User: My target is 2-amino-4-hydroxy-6-hydroxymethyldihydropteridine pyrophosphokinase from Dysgonomonas: MNKILLSIGTNENREASLVLCHQLLNNLFEEIHYSETSITKPYGVKYHNDFLNQLAIAYTEQDKEDIHAALKELEKKMGRKASDKESGIVVIDIDIVIWNQEIIKATDIERTYIKDLLPTLDIQLLS

The starting design is a 63-residue minibinder: MLSKAERRRIARRGLERFMAGLILRARRAARAAKRAGVKEDPSITLTDDDMTEMHSELRVISQ

Computed backbone of the complex, before any changes:
């Protein structure tokens, strides 16, 4: 059983996007638990909309490559397009932050909302 | 008895200290990868001691 810390972000139709994202993630994972949400200002001048952010703890028997591919398909299903990047639109962005004890991209932990949202998850889920 | 909000604030401060150390490790790894010509951001593996420290800072939430 693999334990995953996910980061979820959206700056387009934020609440509706998060609801749909939860529906799709609940189908993907046998067990998933969500943090509270927070709103952050976008980094960089390109984005004009604030982000709605959330963390999740998920459990799966699937390997990291399969989950990464499934998350990319989920983003596509929600309408993420290549052109969105130029327009500053993030319909949905789902990242694997931690896989078991591995931080996948070392610099992802610099995101300020991680320290704000981690305490809103059940501590037993993090052990 | 501390409120839920107070426990979260204490946990947040403890996580800030833990995360500051981890961020420095992350930046060091990223610079080393760049010097070596590796294009992908490196990963960092949390040790059992790192996990223990992180959980210790979060434990106040469940008290």
């Amino acid at each position: 059983m693999n334990k995953i810390l996910l980061s979820i972000g959206t700056n387009e139709n934020r609440e509706a996007s998060l609801v749909l994202c939860h529906q799709l993630l609940n189908n993907l994972f046998e067990e998933i638990h969500y943090s509270e949400t927070s709103i952050t200002k976008p980094y960089g001048v390109k984005y004009h909309n604030d982000f709605l952010n959330q963390l999740a703890i998920a459990y799966t028997e699937q390997d990291k490559e399969d989950i990464h591919a499934a998350l990319k398909e989920l983003e596509k299903k929600m309408g993420r397009k290549a052109s969105d990047k130029e327009s500053g639109i993030v319909v949905i962005d789902i990242d694997i932050v931690i896989w078991n004890q591995e931080i996948i991209k070392a610099t992802d932990i610099e995101r300020t909302y991680i320290k704000d949202l981690l305490p809103t998850l059940d501590i037993q889920l993090l052990s | 008895m501390l409120s839920k909000a107070e426990r979260r604030r204490i946990a947040r401060r403890g996580l800030e200290r833990f995360m500051a150390g981890l961020i420095l490790r992350a930046r060091r790894a990223a610079r080393a990868a760049k010097r070596a010509g590796v294009k992908e951001d490196p990963s960092i593996t949390l040790t059992d001691d790192d996990m223990t420290e992180m959980h210790s800072e979060l434990r106040v939430i469940s008290q």

How does it sit?

Reply: All structures and binding outcomes here come from computation, not experiment. The binder's first helix lies along target Ala106 to Thr120, its loop pairs backbone to backbone within Gln101 to Ala106, and its second helix reaches Leu118, Pro119 and Leu126. Residues numbered above 63 are the target's; lower ones are the binder's unless marked otherwise.

User: What does Glu16→Leu/Ile23→Leu/Leu58→Asn/Ile61→Val do?

Reply: It ranks far worse than the starting design, with no reliable placement. Leu58 originally rests on Leu118, Pro119, Ile123 and Leu126, a hydrophobic patch that may suit polar asparagine poorly.

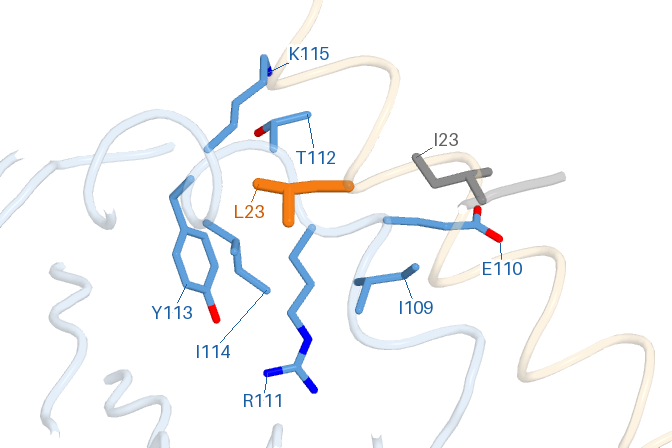
Ile23→Leu is overlaid on the earlier pose near Ile109 and Glu110, with the old side chain gray, the new orange and target residues blue. The close-ups each come from a single predicted structure, whose polar contacts are dashed; the discussion ignores those that don't recur across predictions.

User: And Arg8→Gln/Arg12→Met/Leu22→Ser/Ile44→Thr?

Reply: The predicted effect is strongly negative, and the pose is uncertain. The arginines' salt bridges to target Glu36 and Asp116 become impossible, while serine probably cannot replace Leu22's packing against Ile103 and Ile109.

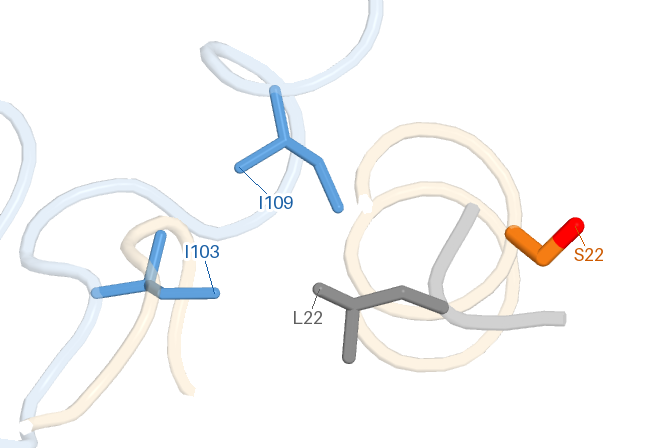
Leu22→Ser is overlaid on the earlier pose beside Ile103 and Ile109.

User: What about Arg8→Glu/Asp48→Phe?

Reply: It scores below the start, without a dependable pose. Glu8 might repel target Glu36, Arg8's partner, though replacing Asp48, which grazes Gln101, could also contribute.

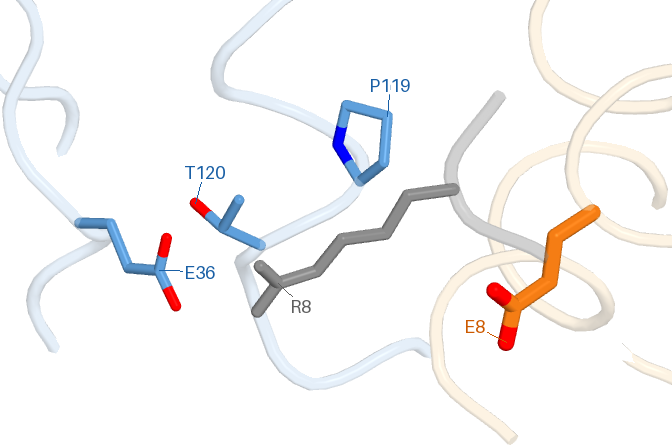
Arg8→Glu is overlaid on the earlier pose near target Glu36 and Thr120.

User: How does Met19→Trp/Ile23→Gln fare?

Reply: It ranks far better and becomes the current lead. Where methionine touches only Ile109, tryptophan's broad ring also covers Ile114, Lys115 and Leu118. Gln23 keeps isoleucine's packing on Ile109 and Glu110, and both new residues hydrogen-bond to Ile109's backbone. Together they apparently outweigh losing Arg12's salt bridge.

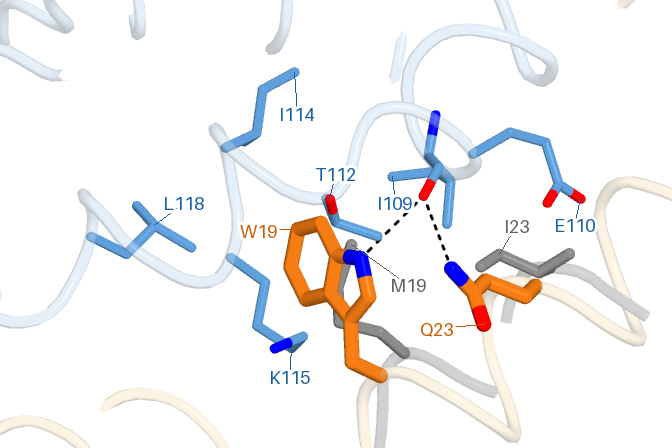
Met19→Trp/Ile23→Gln appears with Ile109, Glu110, Ile114, Lys115 and Leu118.

User: What follows from Leu22→Tyr/Ala26→Gly/Ile44→Val/Thr47→Ile?

Reply: This scores far below the current lead and finds no convincing position. Leu22, Ala26 and Ile44 together cover Ile103, Ala106 and Ile109. Tyrosine may crowd that cluster, and glycine may loosen the helix.

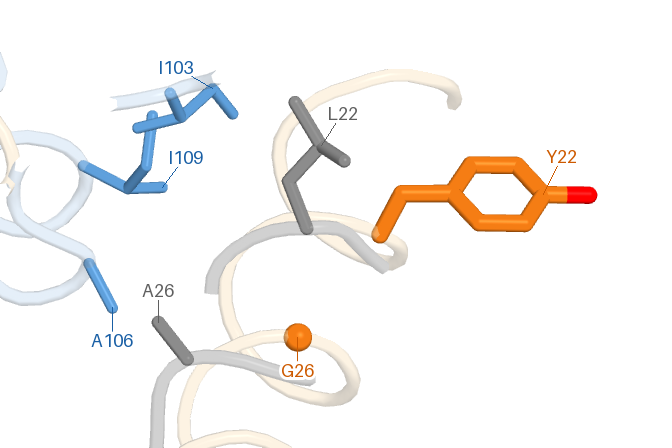
Leu22→Tyr/Ala26→Gly is overlaid on the earlier pose by Ile103, Ala106 and Ile109.

User: Does Ser62→Ala matter?

Reply: It is predicted to be neutral and is not kept. Serine only brushes Pro119 and alanine makes no lasting contact, so little seems at stake.

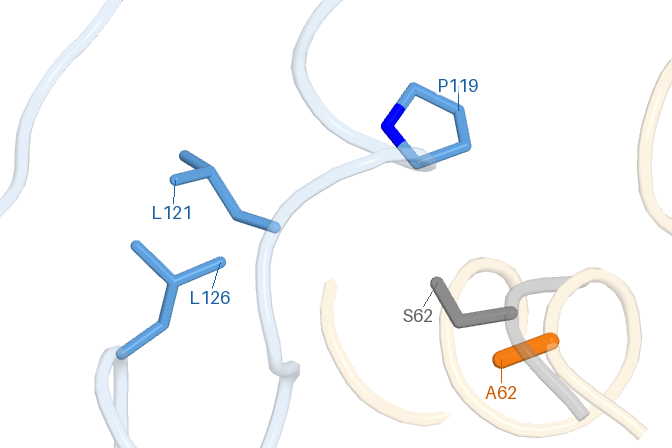
Ser62→Ala is shown near Pro119 and Leu126.

User: And His55→Leu?

Reply: That ranks worse. Histidine barely reaches Ser127 in the current lead, whereas leucine packs against Leu126 and Ser127. These contacts do not explain the decline.

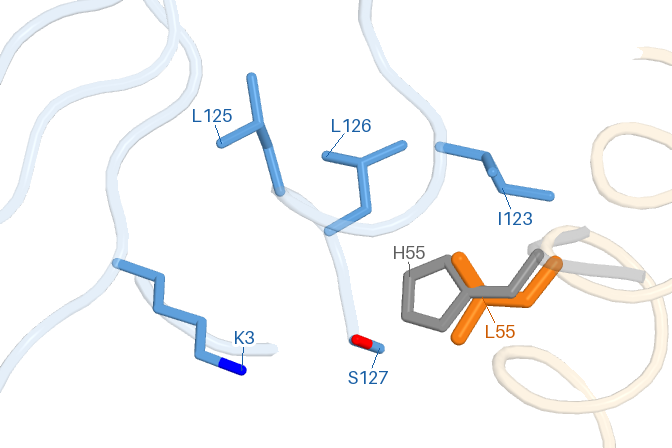
His55→Leu is drawn beside Leu126 and Ser127.

User: What happens with Leu15→Phe?

Reply: The predicted effect is positive, making this the current lead. Leucine contacts just Lys115 at this stage, while phenylalanine also reaches Leu118 and Pro119. The larger ring probably buries more of the nonpolar surface adjoining Trp19.

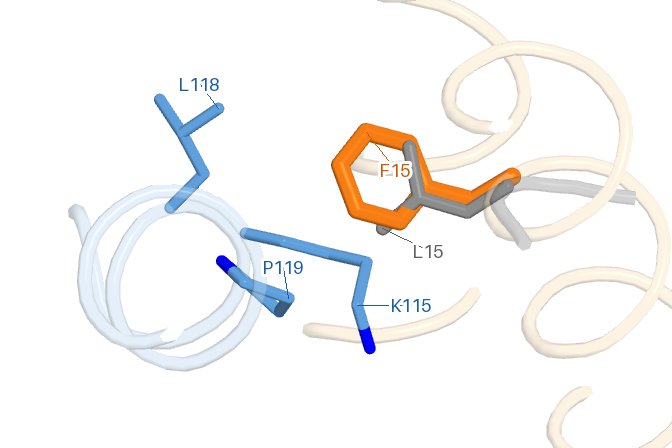
Leu15→Phe appears with Lys115, Leu118 and Pro119.

User: How about Arg12→Glu/Gln23→Ser/Met51→Asp/Arg59→Val?

Reply: It ranks far worse, with no trustworthy pose. Serine may be too short for Gln23's contacts with Ile109 and Glu110, and aspartate puts a charge where Met51 leans on Gln101.

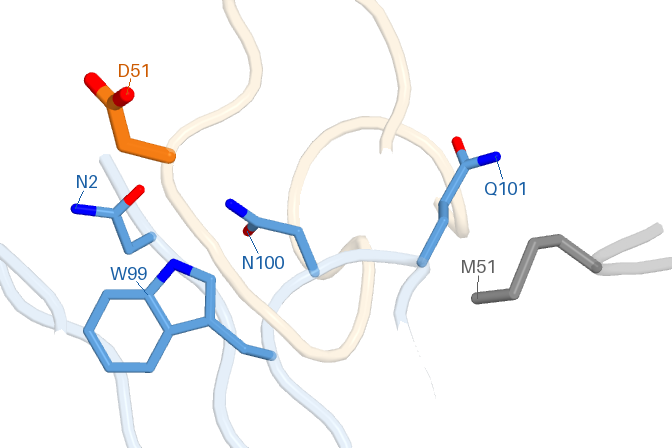
Met51→Asp is overlaid on the earlier pose near Asn100 and Gln101.

User: What does Gln23→Glu/Asp41→Tyr/Ser43→Asn/Thr45→Tyr give?

Reply: It is predicted to be deleterious. Glu23 loses the Ile109 hydrogen bond and Glu110 packing, and Tyr41 gives up aspartate's hydrogen bonds to Ala106 and Thr107. Asn43 preserves serine's contacts and Tyr45 gains packing on Glu102, so the first two substitutions look likelier causes.

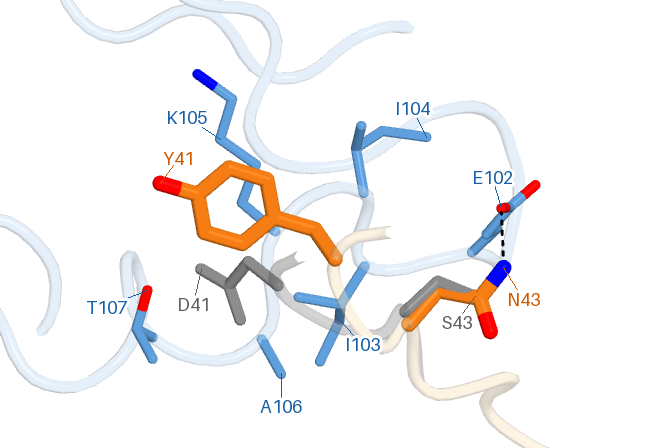
Asp41→Tyr/Ser43→Asn is shown along Glu102 to Thr107.

User: And Ala26→Ser/Asp41→Glu/Pro42→Glu/Leu58→Met?

Reply: This scores far below the current lead. Ser26 hardly touches Ala106, Glu41 loses aspartate's hydrogen bonds, and Met58 leaves Leu118, Pro119 and Leu126 for Ile123. Glu42 retains its backbone bond and Arg12 regains Asp116, apparently without compensating.

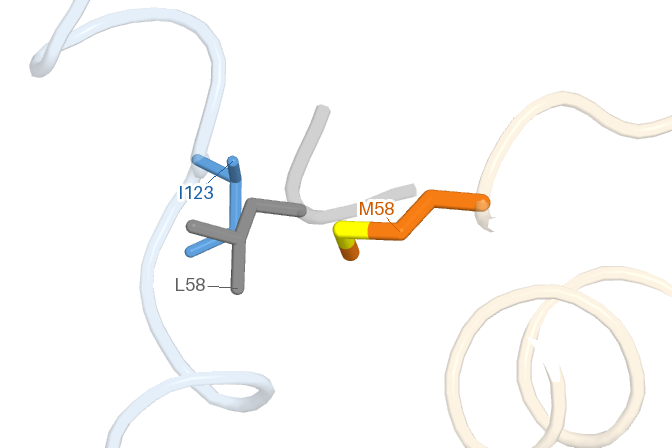
Leu58→Met is drawn near Ile123, with the old binder overlaid on the new pose.

User: What about Gln23→Lys?

Reply: It ranks about level, so glutamine stays. Lysine still packs on Ile109 but loses the hydrogen bond and the Glu110 contact, suggesting neither is essential.

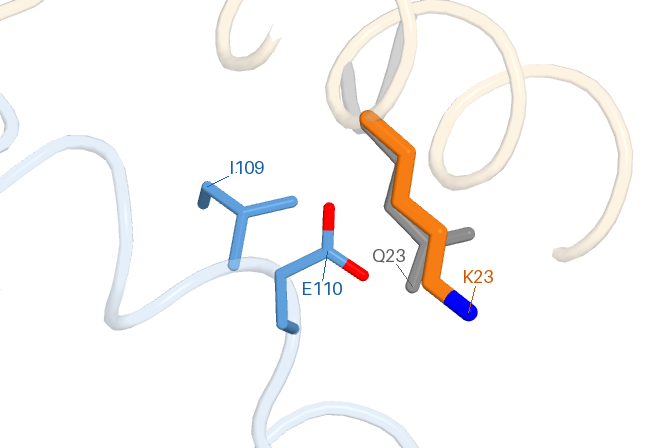
Gln23→Lys appears beside Ile109 and Glu110.

User: How does Glu16→Asn/Gln23→Met/Ala26→Pro/Pro42→Ser do?

Reply: The predicted effect is strongly negative, leaving the placement unresolved. Proline lacks the backbone NH a helix needs, so it may distort the turn where Ala26 meets Ala106.

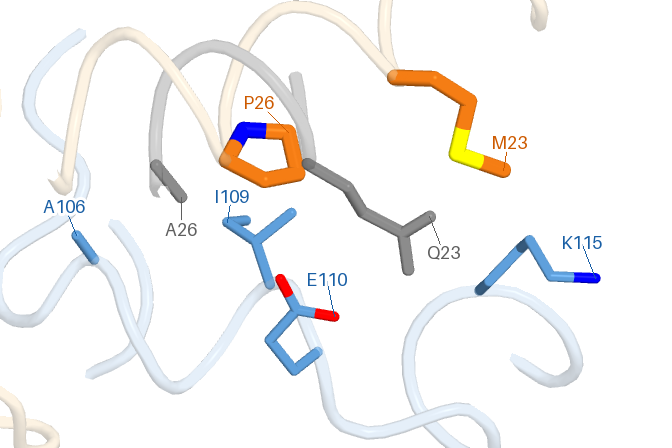
Gln23→Met/Ala26→Pro is overlaid on the earlier pose near Ala106, Ile109 and Glu110.

User: And Phe15→Tyr/Leu22→Phe/Pro42→Ala/Ile44→His?

Reply: It ranks far worse, with no credible pose. Leu22 and Ile44 both rest on Ile103, where rings may fit badly, and Tyr15 adds a hydroxyl to a largely nonpolar contact.

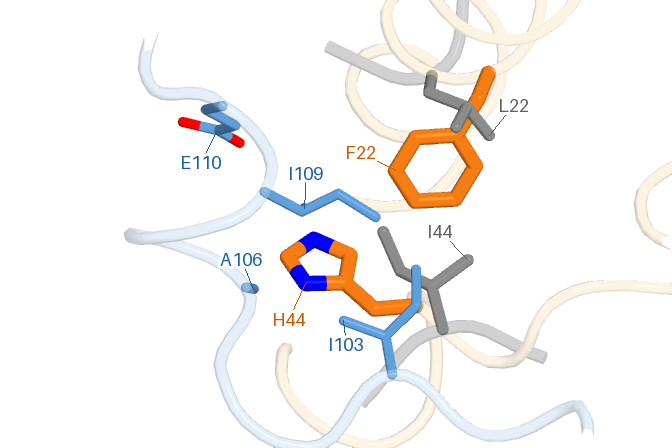
Ile44→His/Leu22→Phe is shown with Ile103, Ala106 and Ile109.

User: What about Ala26→Tyr/Arg27→Lys/Ser43→Asn/Leu46→Gln?

Reply: It is predicted to be strongly deleterious, and its position is uncertain. Tyrosine may not fit alanine's space against Ala106. Arg27's salt bridge to Glu110 and Leu46's packing on Gln101 and Ile103 could suffer too.

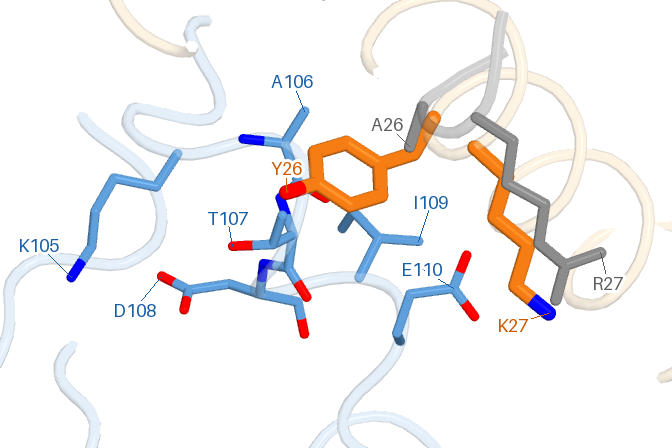
Ala26→Tyr/Arg27→Lys is overlaid on the earlier pose along Lys105 to Glu110.

User: What comes of Trp19→Phe/Leu22→Ile/Asp41→Leu/His55→Tyr?

Reply: It scores far below the current lead. Phe19 cannot donate tryptophan's hydrogen bond and leaves Lys115, Leu41 disengages, and Tyr55 loses histidine's bond to Leu126, though Ile22 keeps its packing. The binder shifts, restoring Arg8's salt bridge but breaking Arg27's, along with hydrogen bonds from Gln23 and Pro42.

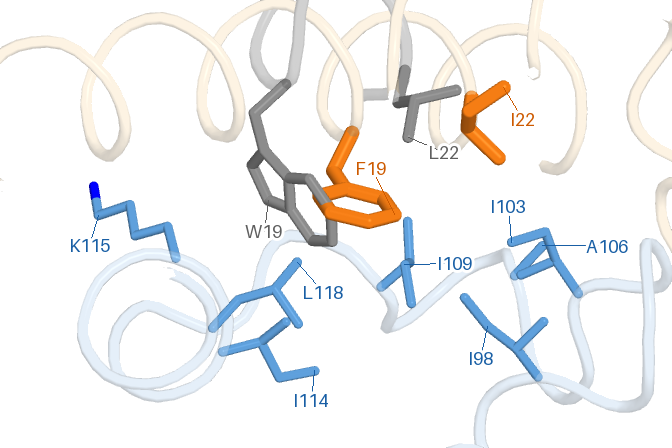
Trp19→Phe/Leu22→Ile appears with Ile103, Ile109, Ile114, Lys115 and Leu118.

User: And Leu24→Ala/Ala30→Val/Asp48→Asn/His55→Leu?

Reply: This ranks better and becomes the current lead. Position 24 stays off the target, Val30 newly grazes Ala106 and Thr107, and Pro42 gains packing on Ala106. Asn48 keeps the Gln101 hydrogen bond, while Leu55 still touches Leu126 but loses histidine's bond. No single substitution can take credit, especially as His55→Leu alone ranks worse in an earlier background.

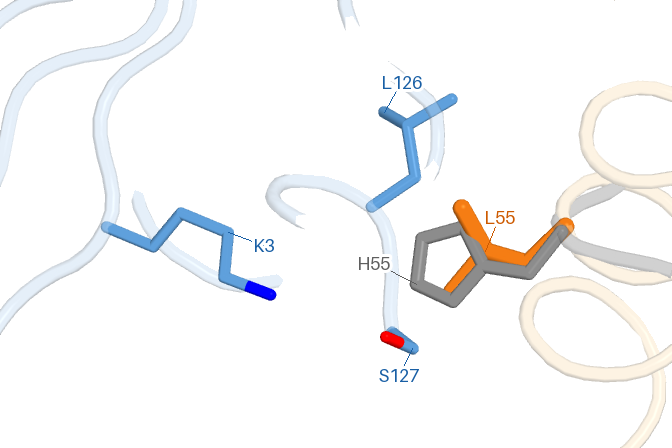
His55→Leu is shown by Leu126 and Ser127.

User: What does Ala26→Leu do?

Reply: The predicted effect is strongly negative. Leucine adds Ile103 to alanine's contacts with Ala106 and Ile109, but Asp41 loses its bonds to the target backbone and Gln23 leaves Glu110. The extra bulk probably wedges the surfaces apart.

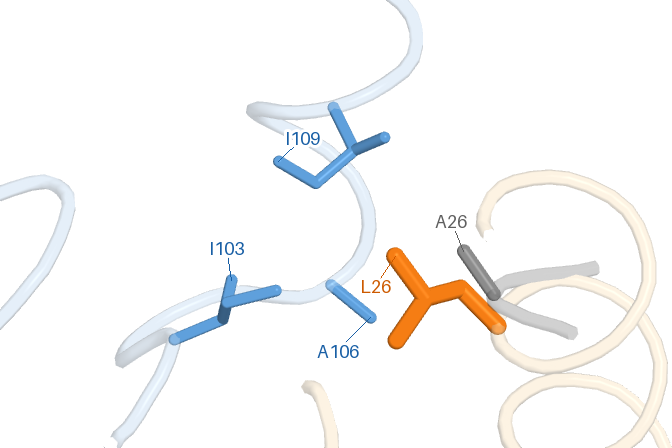
Ala26→Leu is drawn against Ile103, Ala106 and Ile109.

User: And Thr45→Ser?

Reply: It is predicted to be neutral and is not carried forward. Both side chains only skim Gln101 and Glu102, so threonine's methyl group seems unimportant.

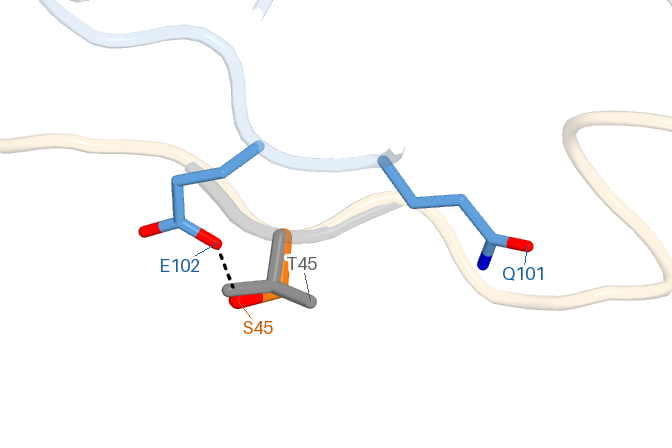
Thr45→Ser appears near Gln101 and Glu102.

User: Which design is best overall?

Reply: The one carrying Leu15→Phe/Met19→Trp/Ile23→Gln/Leu24→Ala/Ala30→Val/Asp48→Asn/His55→Leu, which ranks far better than the start and has a confidently predicted interface: MLSKAERRRIARRGFERFWAGLQARARRAVRAAKRAGVKEDPSITLTNDDMTEMLSELRVISQ

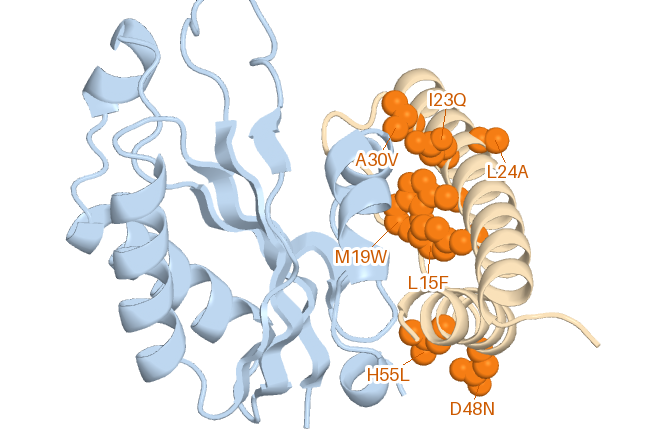
The final complex shows the target in pale blue, the binder in pale orange and substituted side chains as orange spheres.

User: What does this target want from a binder?

Reply: The predictions favor aromatic side chains over the patch from Ile109 to Pro119: phenylalanine at 15 and tryptophan at 19, whose ring NH also bonds to the target backbone. They favor a small residue at 26, facing Ala106, and a long one at 23, where glutamine and lysine rank alike.

Less directly, since the evidence comes from combined substitutions, they support aliphatic packing from Leu22, Ile44, Leu46 and Leu58, Asp41's hydrogen bonds to Ala106 and Thr107, and Arg27's salt bridge to Glu110. Positions 45 and 62 tolerate the small changes tried.

The predictions argue against bulk at 26 and, more tentatively, against polar residues in the hydrophobic contacts or anything that disturbs the loop's backbone pairing. Extra packing appears useful only when the surrounding interface stays in place.